The target is a DUF3562 domain-containing protein.

Target sequence: MSGRYGNQRPQEFLPGIIMPPEIHGLLRKRVAEIEVSDTATNCLIAQARAESLVEALEVLKAIPAAAVERLYLVIVHSAEARLAELGG

Starting nanobody, numbered sequentially along its chain: EVQLVESGGGLVQPGGSLTLSCAASGFTISDNVMAWYRQAPGKKRELVAGITATGFTAYMDSVKGRFTISRDNAKNSVYLQMNSLRAEDTAVYYCATSLGNKFVILPDAEDLLWGQGTLVTVSS

Structure prediction before any mutation:
């Protein structure tokens, strides 16, 4: 994948979606905040923050519906995985 | 009616150049990702190049350095300058967009608005 589309690295958390680095980086940061959250409360806060970013992108017509759906799935999966790690 | 019309295809020798044009009507390209895809006989349609509303571009590796996508919002048109053409560039080239999409270039060709295509043949 990474070699097919120039300088676009395979973005393991968003395969098959190419976007400007600034937007990709912000989305990655929000998911990383979920992944490193230290309590269930902080995980849910991080999840809500990430979902709010996706909602804003959707309202602004910045990304297509398929990308919106994919991002919500990534966010939910990341939060569920982190909550399981935290015992909660 | 939303419409994309490609032009500029033709027969060219290896090492030659062509400029493809895509004129859009029924919507304003300034707020949308625009892209060129191509389909060679017996192959799936594949992304060649895309350009976001803000000018960010992506290219397939095999065309990087040889092809340039550009947009002219005043003419509501997008272009593909193809240089150093090779036999493997032979394909029907399609202009495409996805409404409500300013920033995301999609290698998969699902749910896109398509033009009719223009044939590029690179042959010695």
């Amino acid at each position: 994948m990474s070699g097919r589309y120039g300088n676009q690295r395979p973005q393991e958390f968003l395969p098959g979606i190419i976007m400007p680095p600034e937007i990709h980086g912000l989305l990655r940061k929000r998911v990383a905040e979920i992944e490193v959250s230290d309590t269930a409360t902080n995980c849910l806060i991080a999840q809500a923050r990430a979902e709010s970013l996706v909602e804003a992108l959707e309202v602004l017509k910045a990304i297509p519906a398929a990308a919106v759906e994919r991002l919500y799935l990534v966010i939910v999966h990341s939060a569920e995985a982190r909550l399981a790690e935290l015992g909660g | 009616e939303v419409q994309l019309v490609e032009s500029g295809g033709g027969l060219v020798q290896p090492g030659g150049s062509l400029t493809l044009s895509c004129a859009a009507s029924g919507f304003t390209i300034s707020d949308n990702v625009m892209a060129w895809y191509r389909q060679a006989p017996g192959k799936k349609r594949e992304l060649v190049a895309g350009i976001t509303a803000t000018g960010f571009t992506a290219y397939m590796d095999s065309v990087k350095g040889r092809f340039t996508i550009s947009r002219d919002n005043a003419k509501n048109s997008v272009y593909l300058q193809m240089n150093s053409l090779r036999a493997e560039d032979t394909a029907v080239y399609y202009c495409a967009t996805s409404l409500g999409n300013k920033f995301v270039i999609l290698p998969d060709a699902e749910d896109l608005l398509w033009g009719q295509g223009t044939l590029v043949t690179v042959s010695s």

All structures and outcomes here are computed predictions, untested by experiment.

## Candidate 1

Binder Gly100 grazes target residues Lys61 to Pro64, while binder Lys102 forms backbone hydrogen bonds with target Lys61 and Ala62. What do G100F and K102R do?

Prediction: Predicted affinity is essentially unchanged, so the starting design remains the running best. Phe100 rests against target Lys61 and Arg102 keeps the Ala62 bond, but binder positions 101 and 102 lose their backbone bonds to Lys61. Gains and losses may cancel.

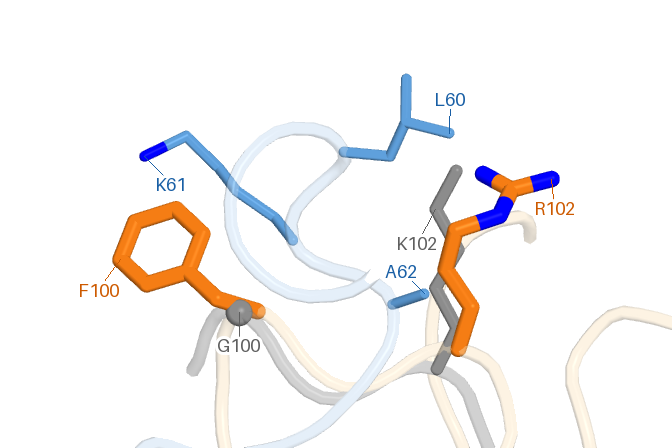
G100F and K102R beside target Leu60, Lys61 and Ala62, with old side chains gray, new ones orange and target residues blue. These views use one predicted model apiece and draw its polar contacts as dashes; some don't hold up in repeat predictions, and the text doesn't count them.

## Candidate 2

In the binder's CDR3 loop, Val104 sits against target Ile17, Met19, Ile63 and Pro64, and Leu106 brushes target Gly16 and Pro64. How do V104W and L106I fare?

Prediction: Predicted affinity decreases. The complex cannot be modelled reliably, so no contacts explain why, though tryptophan may be too bulky for this hydrophobic patch.

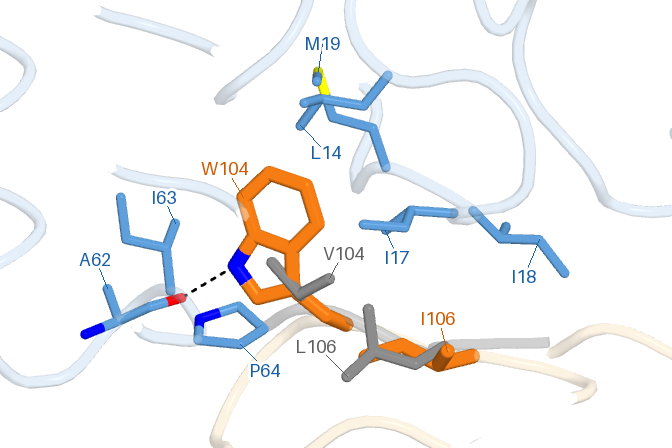
V104W and L106I among target residues including Ile17, Met19, Ile63 and Pro64.

## Candidate 3

The backbone of binder Tyr59, in CDR2, bonds to target Gly6, and that of binder Lys102 to target Lys61 and Ala62. What follows from Y59L and K102N?

Prediction: The pair decreases predicted affinity and leaves the binder's placement uncertain. Side chains can influence backbone shape, so either edit might disturb those bonds.

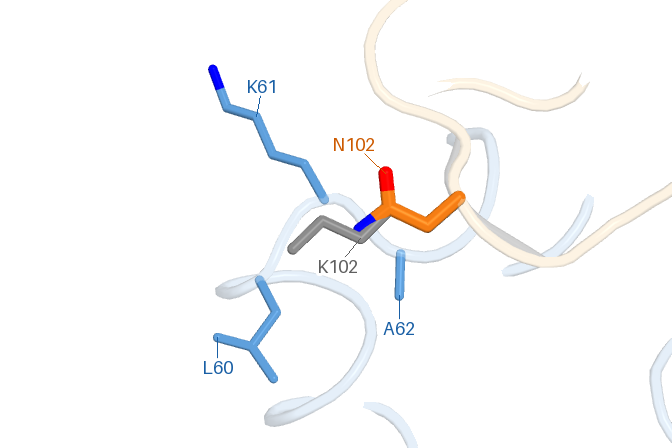
K102N near target Leu60, Lys61 and Ala62.

## Candidate 4

Binder Phe103 lies against target Pro20, Ile23 and Ala62 and bonds to the Ala62 backbone, while binder Gly100 skims target Lys61 to Pro64. What is the effect of G100V and F103E?

Prediction: Predicted affinity decreases, and no dependable pose emerges. Putting charged glutamate against a nonpolar surface is a plausible cause, although Val100 may contribute.

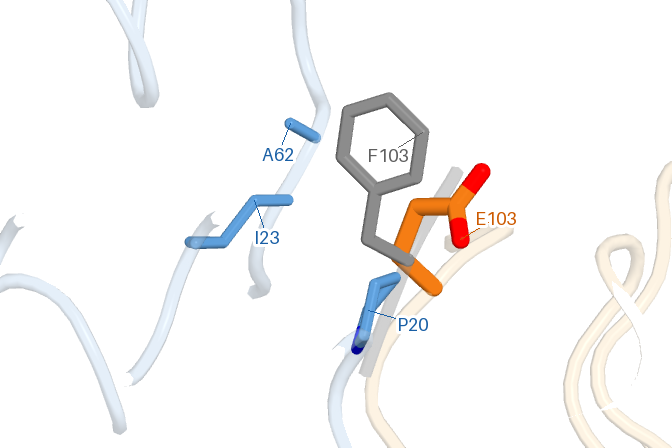
F103E with target Pro20, Ile23 and Ala62.

## Candidate 5

Binder Phe56, in CDR2, covers target Ile18, Met19, Pro20 and Pro21. Binder Pro107, in CDR3, touches target Tyr5, Gly16 and Ile18. What happens with F56Y and P107V?

Prediction: Predicted affinity increases, and both edits enter the running best. Tyr56 retains only the Pro20 and Pro21 contacts. Val107 touches target Gly16 and Ile18 and gains a backbone hydrogen bond with Gly16. Unlike proline, valine has a backbone NH to donate, which may explain the gain.

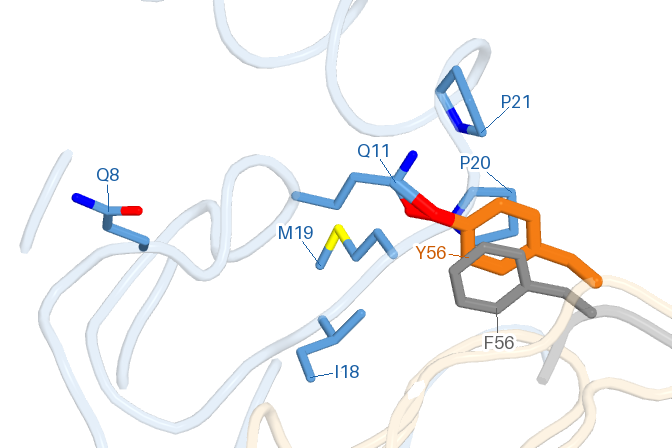
F56Y alongside target Ile18, Met19, Pro20 and Pro21.

## Candidate 6

Binder Tyr56 meets target Pro20 and Pro21, and binder Ile105 holds target Ile18 through packing and a backbone hydrogen bond. How does the design respond to Y56S and I105T?

Prediction: Its predicted affinity decreases. The binder adopts a different pose, with Ser56 hydrogen bonding to target Glu51 and Thr105 just reaching target Arg49. Small polar side chains probably cannot replace the nonpolar packing at the original site.

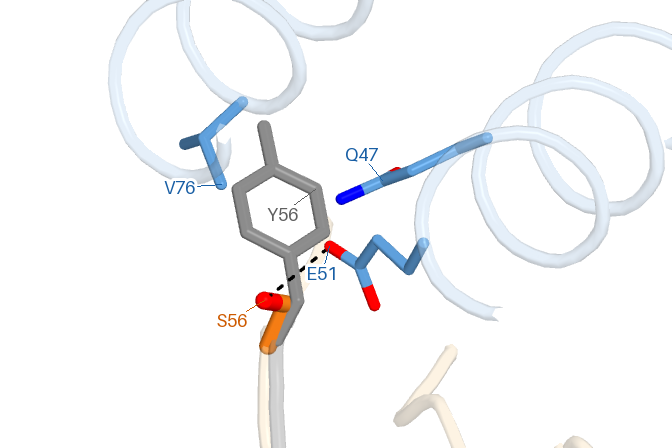
Y56S with target Gln47, Glu51 and Val76, the earlier binder superimposed on this candidate's pose.

## Candidate 7

Binder Tyr56 still rests on target Pro20 and Pro21, and binder Val104 on target Ile17, Met19, Ile63 and Pro64. What comes of Y56F and V104F?

Prediction: An increase in predicted affinity makes this the running best. Phe56 recovers target Ile18 and Met19, while Phe104 keeps valine's partners and adds target Leu14, Ala67 and Leu71. In the binder's framework, Leu47 gains packing and a hydrogen bond with target Tyr5, and Asp61 a backbone bond with target Arg4. Binder Lys102 loses its bond to target Lys61. Fuller occupation of the hydrophobic patch by Phe104 is a likely benefit, though neither edit is tested alone.

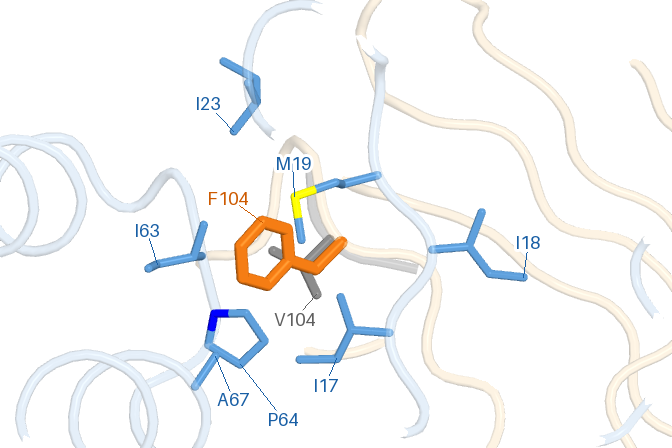
V104F amid target residues including Ile17, Met19, Ile63, Pro64 and Ala67.

## Candidate 8

Binder Phe56 spans target Ile18 to Pro21, and binder Lys102 touches target Ala62 and bonds to its backbone. Where do F56Y and K102L lead?

Prediction: Predicted affinity holds about level, and neither edit is kept. Tyr56 contacts target Met19, Pro20 and Pro21, and Leu102 preserves both Ala62 interactions. This suggests that either ring serves at 56 and that the charge at 102 is dispensable.

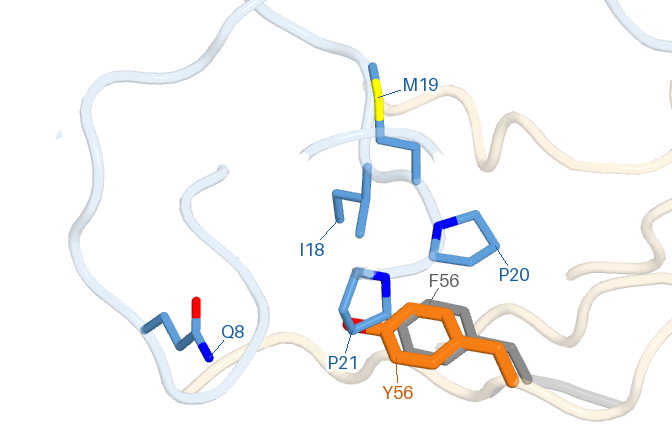
F56Y next to target Gln8 and Ile18 through Pro21.

## Candidate 9

Binder Ala58 leans on target Ile18, beside the stretch from Ile18 to Pro21 that binder Phe56 covers. What do F56R and A58G bring?

Prediction: Predicted affinity decreases sharply, with no trustworthy pose to inspect. Arginine puts a charge on a nonpolar stretch, and glycine removes a methyl group while loosening the backbone, so both could hurt.

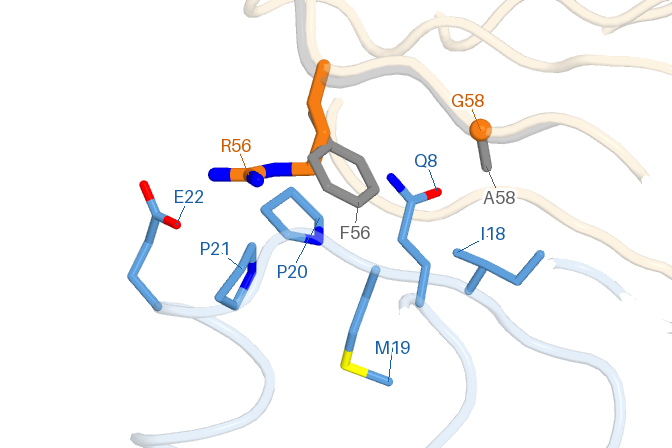
F56R and A58G overlaid on the earlier design's pose, near target Ile18 through Glu22.

## Candidate 10

Binder Lys102 engages target Ala62, and binder Phe104 reaches target Leu14, Ile17, Met19, Ile63, Pro64, Ala67 and Leu71. How do K102R and F104V compare with the running best?

Prediction: They decrease predicted affinity, and the pose shifts. Arg102 adds packing and a backbone bond with target Lys61, but Val104 gives up Leu14, Ala67 and Leu71, and binder Leu47 and Met60 lose target Tyr5. Since K102R appears tolerated in candidate 1, the smaller side chain at 104 is the likelier cause.

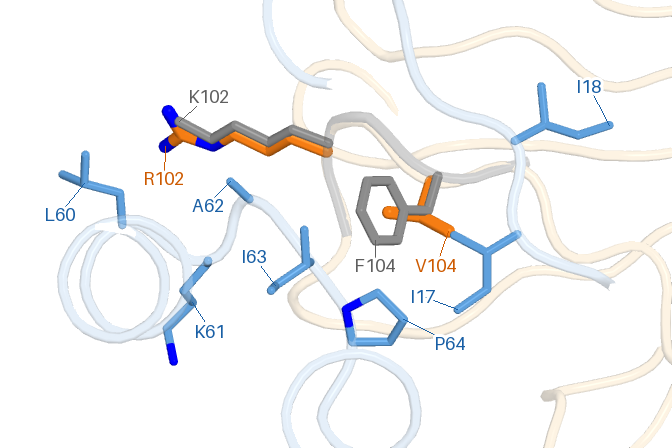
K102R and F104V with target Ile17, Ile18 and Leu60 through Pro64.

## Candidate 11

Binder Phe56 lies along target Ile18 to Pro21, while binder Phe103 contacts target Ile23 and Ala62 and bonds to the latter's backbone. What results from F56N and F103Y?

Prediction: The result is a decrease in predicted affinity. Tyr103 keeps those interactions and adds target Pro20, but Asn56 makes no lasting contact, and binder Thr52 loses Pro20. The missing ring at 56 probably accounts for the decline.

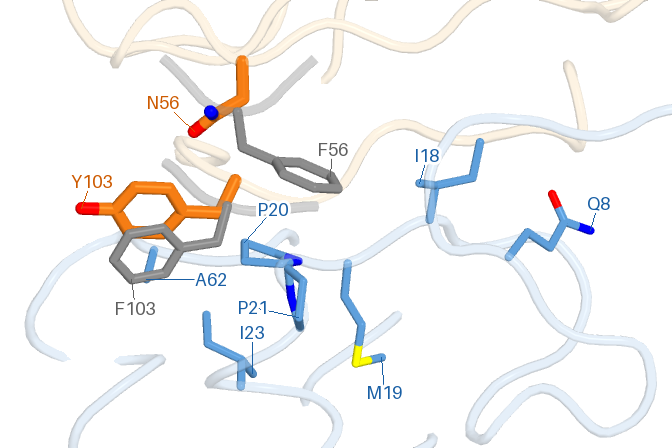
F56N and F103Y near target Ile18 through Pro21, Ile23 and Ala62.

## Candidate 12

Binder Gly100 has only faint contact with target Lys61 to Pro64, and binder Phe56 presses on target Ile18 to Pro21. What about F56M and G100I?

Prediction: Predicted affinity decreases greatly, and the binder cannot be placed with confidence. Flexible methionine may be a poor substitute for a flat ring, or isoleucine, which branches close to the backbone, may strain CDR3.

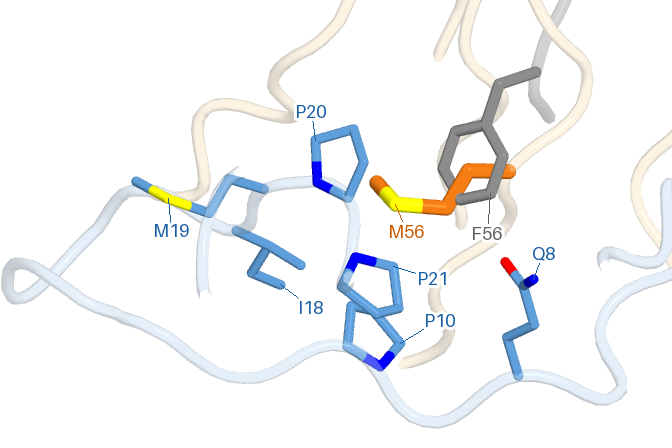
F56M beside target Gln8, Pro10 and Ile18 through Pro21.

## Candidate 13

Binder Thr54, in CDR2, has no consistent target contact, and binder Gly100 lies at the fringe of target Lys61 to Pro64. How do T54N and G100D turn out?

Prediction: Predicted affinity increases, and the running best takes on both edits. Asn54 only grazes target Pro20, while Asp100 settles against target Lys61. Attraction between aspartate and the positively charged lysine is a reasonable inference, though Asn54 may also help.

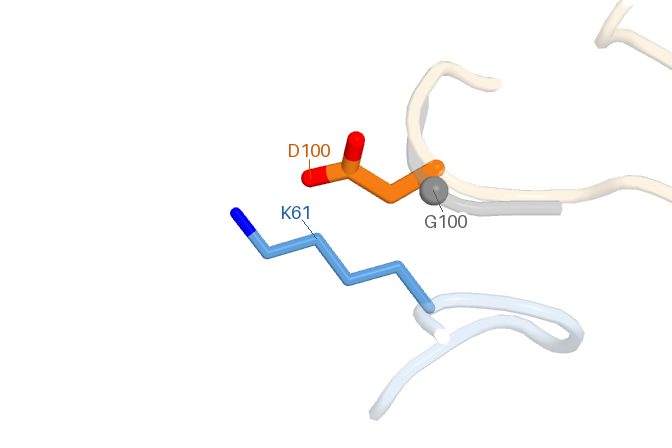
G100D with target Lys61.

## Candidate 14

Binder Tyr59 now lightly touches target Arg4 and Tyr5, and binder Ser98, in CDR3, brushes target Pro64. What happens with Y59L and S98V?

Prediction: Predicted affinity decreases. The binder docks differently, with Val98 against target Ile45 and Leu59 just reaching target Leu83. The slight original contacts do not explain this, so these positions may instead support the binder's loop shapes.

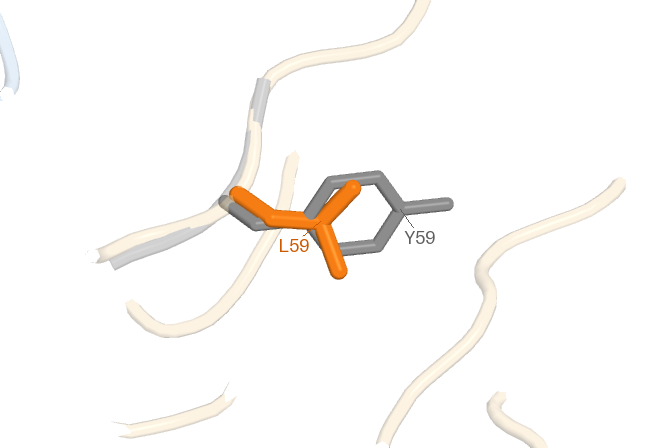
Y59L, with the earlier binder superimposed on this candidate's pose.

## Candidate 15

Binder Asn54 skims target Pro20, and binder Phe104 occupies the patch that includes target Leu14, Ile17, Met19, Ile63 and Leu71. What do N54D and F104L do?

Prediction: A large decrease in predicted affinity follows, without a credible pose. Leucine may fill the patch less well than phenylalanine, and a new charge near target Pro20 may add to the cost.

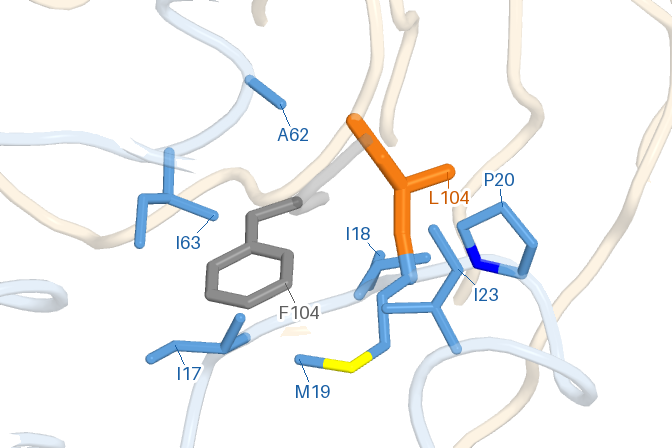
F104L among target Ile17 through Pro20, Ile23, Ala62 and Ile63.

## Candidate 16

Binder Asp100 rests on target Lys61, and binder Lys102 touches target Ala62 and bonds to its backbone. What is the effect of D100I and K102N?

Prediction: Predicted affinity decreases steeply, and the arrangement of the complex is unresolved. Isoleucine removes the possible attraction to Lys61, and either edit might distort CDR3. Both substitutes also appear in earlier weaker-ranked candidates, so their shares cannot be separated.

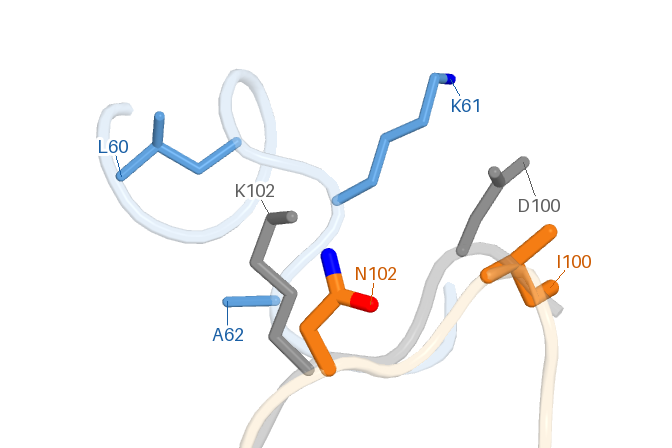
D100I and K102N beside target Leu60, Lys61 and Ala62.

## The overall best

Candidate 13 is the best design, with predicted affinity far above that of the start. It carries T54N, G100D, V104F and P107V, with position 56 back at phenylalanine, and its interface is modelled with confidence.

Final sequence: EVQLVESGGGLVQPGGSLTLSCAASGFTISDNVMAWYRQAPGKKRELVAGITANGFTAYMDSVKGRFTISRDNAKNSVYLQMNSLRAEDTAVYYCATSLDNKFFILVDAEDLLWGQGTLVTVSS

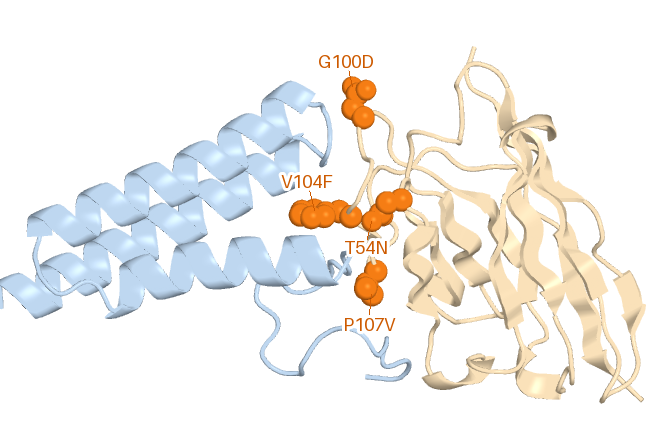
The final complex, with the target pale blue, the binder pale orange and side chains that differ from the start as orange spheres.

## What this target wants

The predictions favor nonpolar packing supported by backbone hydrogen bonds, although paired edits make each position's preference an inference. In the binder's CDR3, they favor phenylalanine at 104 for the hydrophobic patch around target Ile17, Met19, Ile63 and Leu71. Flanking it, binder Phe103 covers target Pro20, Ile23 and Ala62, and binder Ile105 covers target Ile18. Backbone bonds join binder positions 102 and 103 to target Ala62, 105 to Ile18, and 107 to Gly16, where valine appears preferable to proline. Aspartate at binder position 100 seems to suit target Lys61.

In CDR2, the predictions favor phenylalanine or tyrosine at 56, over target Pro20 and Pro21, with binder Thr52 and Ala58 alongside. The binder's framework residues Leu47, Met60 and Asp61 hold target Arg4 and Tyr5.

Edits to avoid are those that accompany lower predicted affinity: nonaromatic residues at binder position 56, tryptophan or smaller aliphatic residues at 104, glutamate at 103, threonine at 105, and valine or isoleucine at 100. Gly58, Leu59 and Asn102 are also suspect in the binder, though arginine and leucine appear tolerated at 102.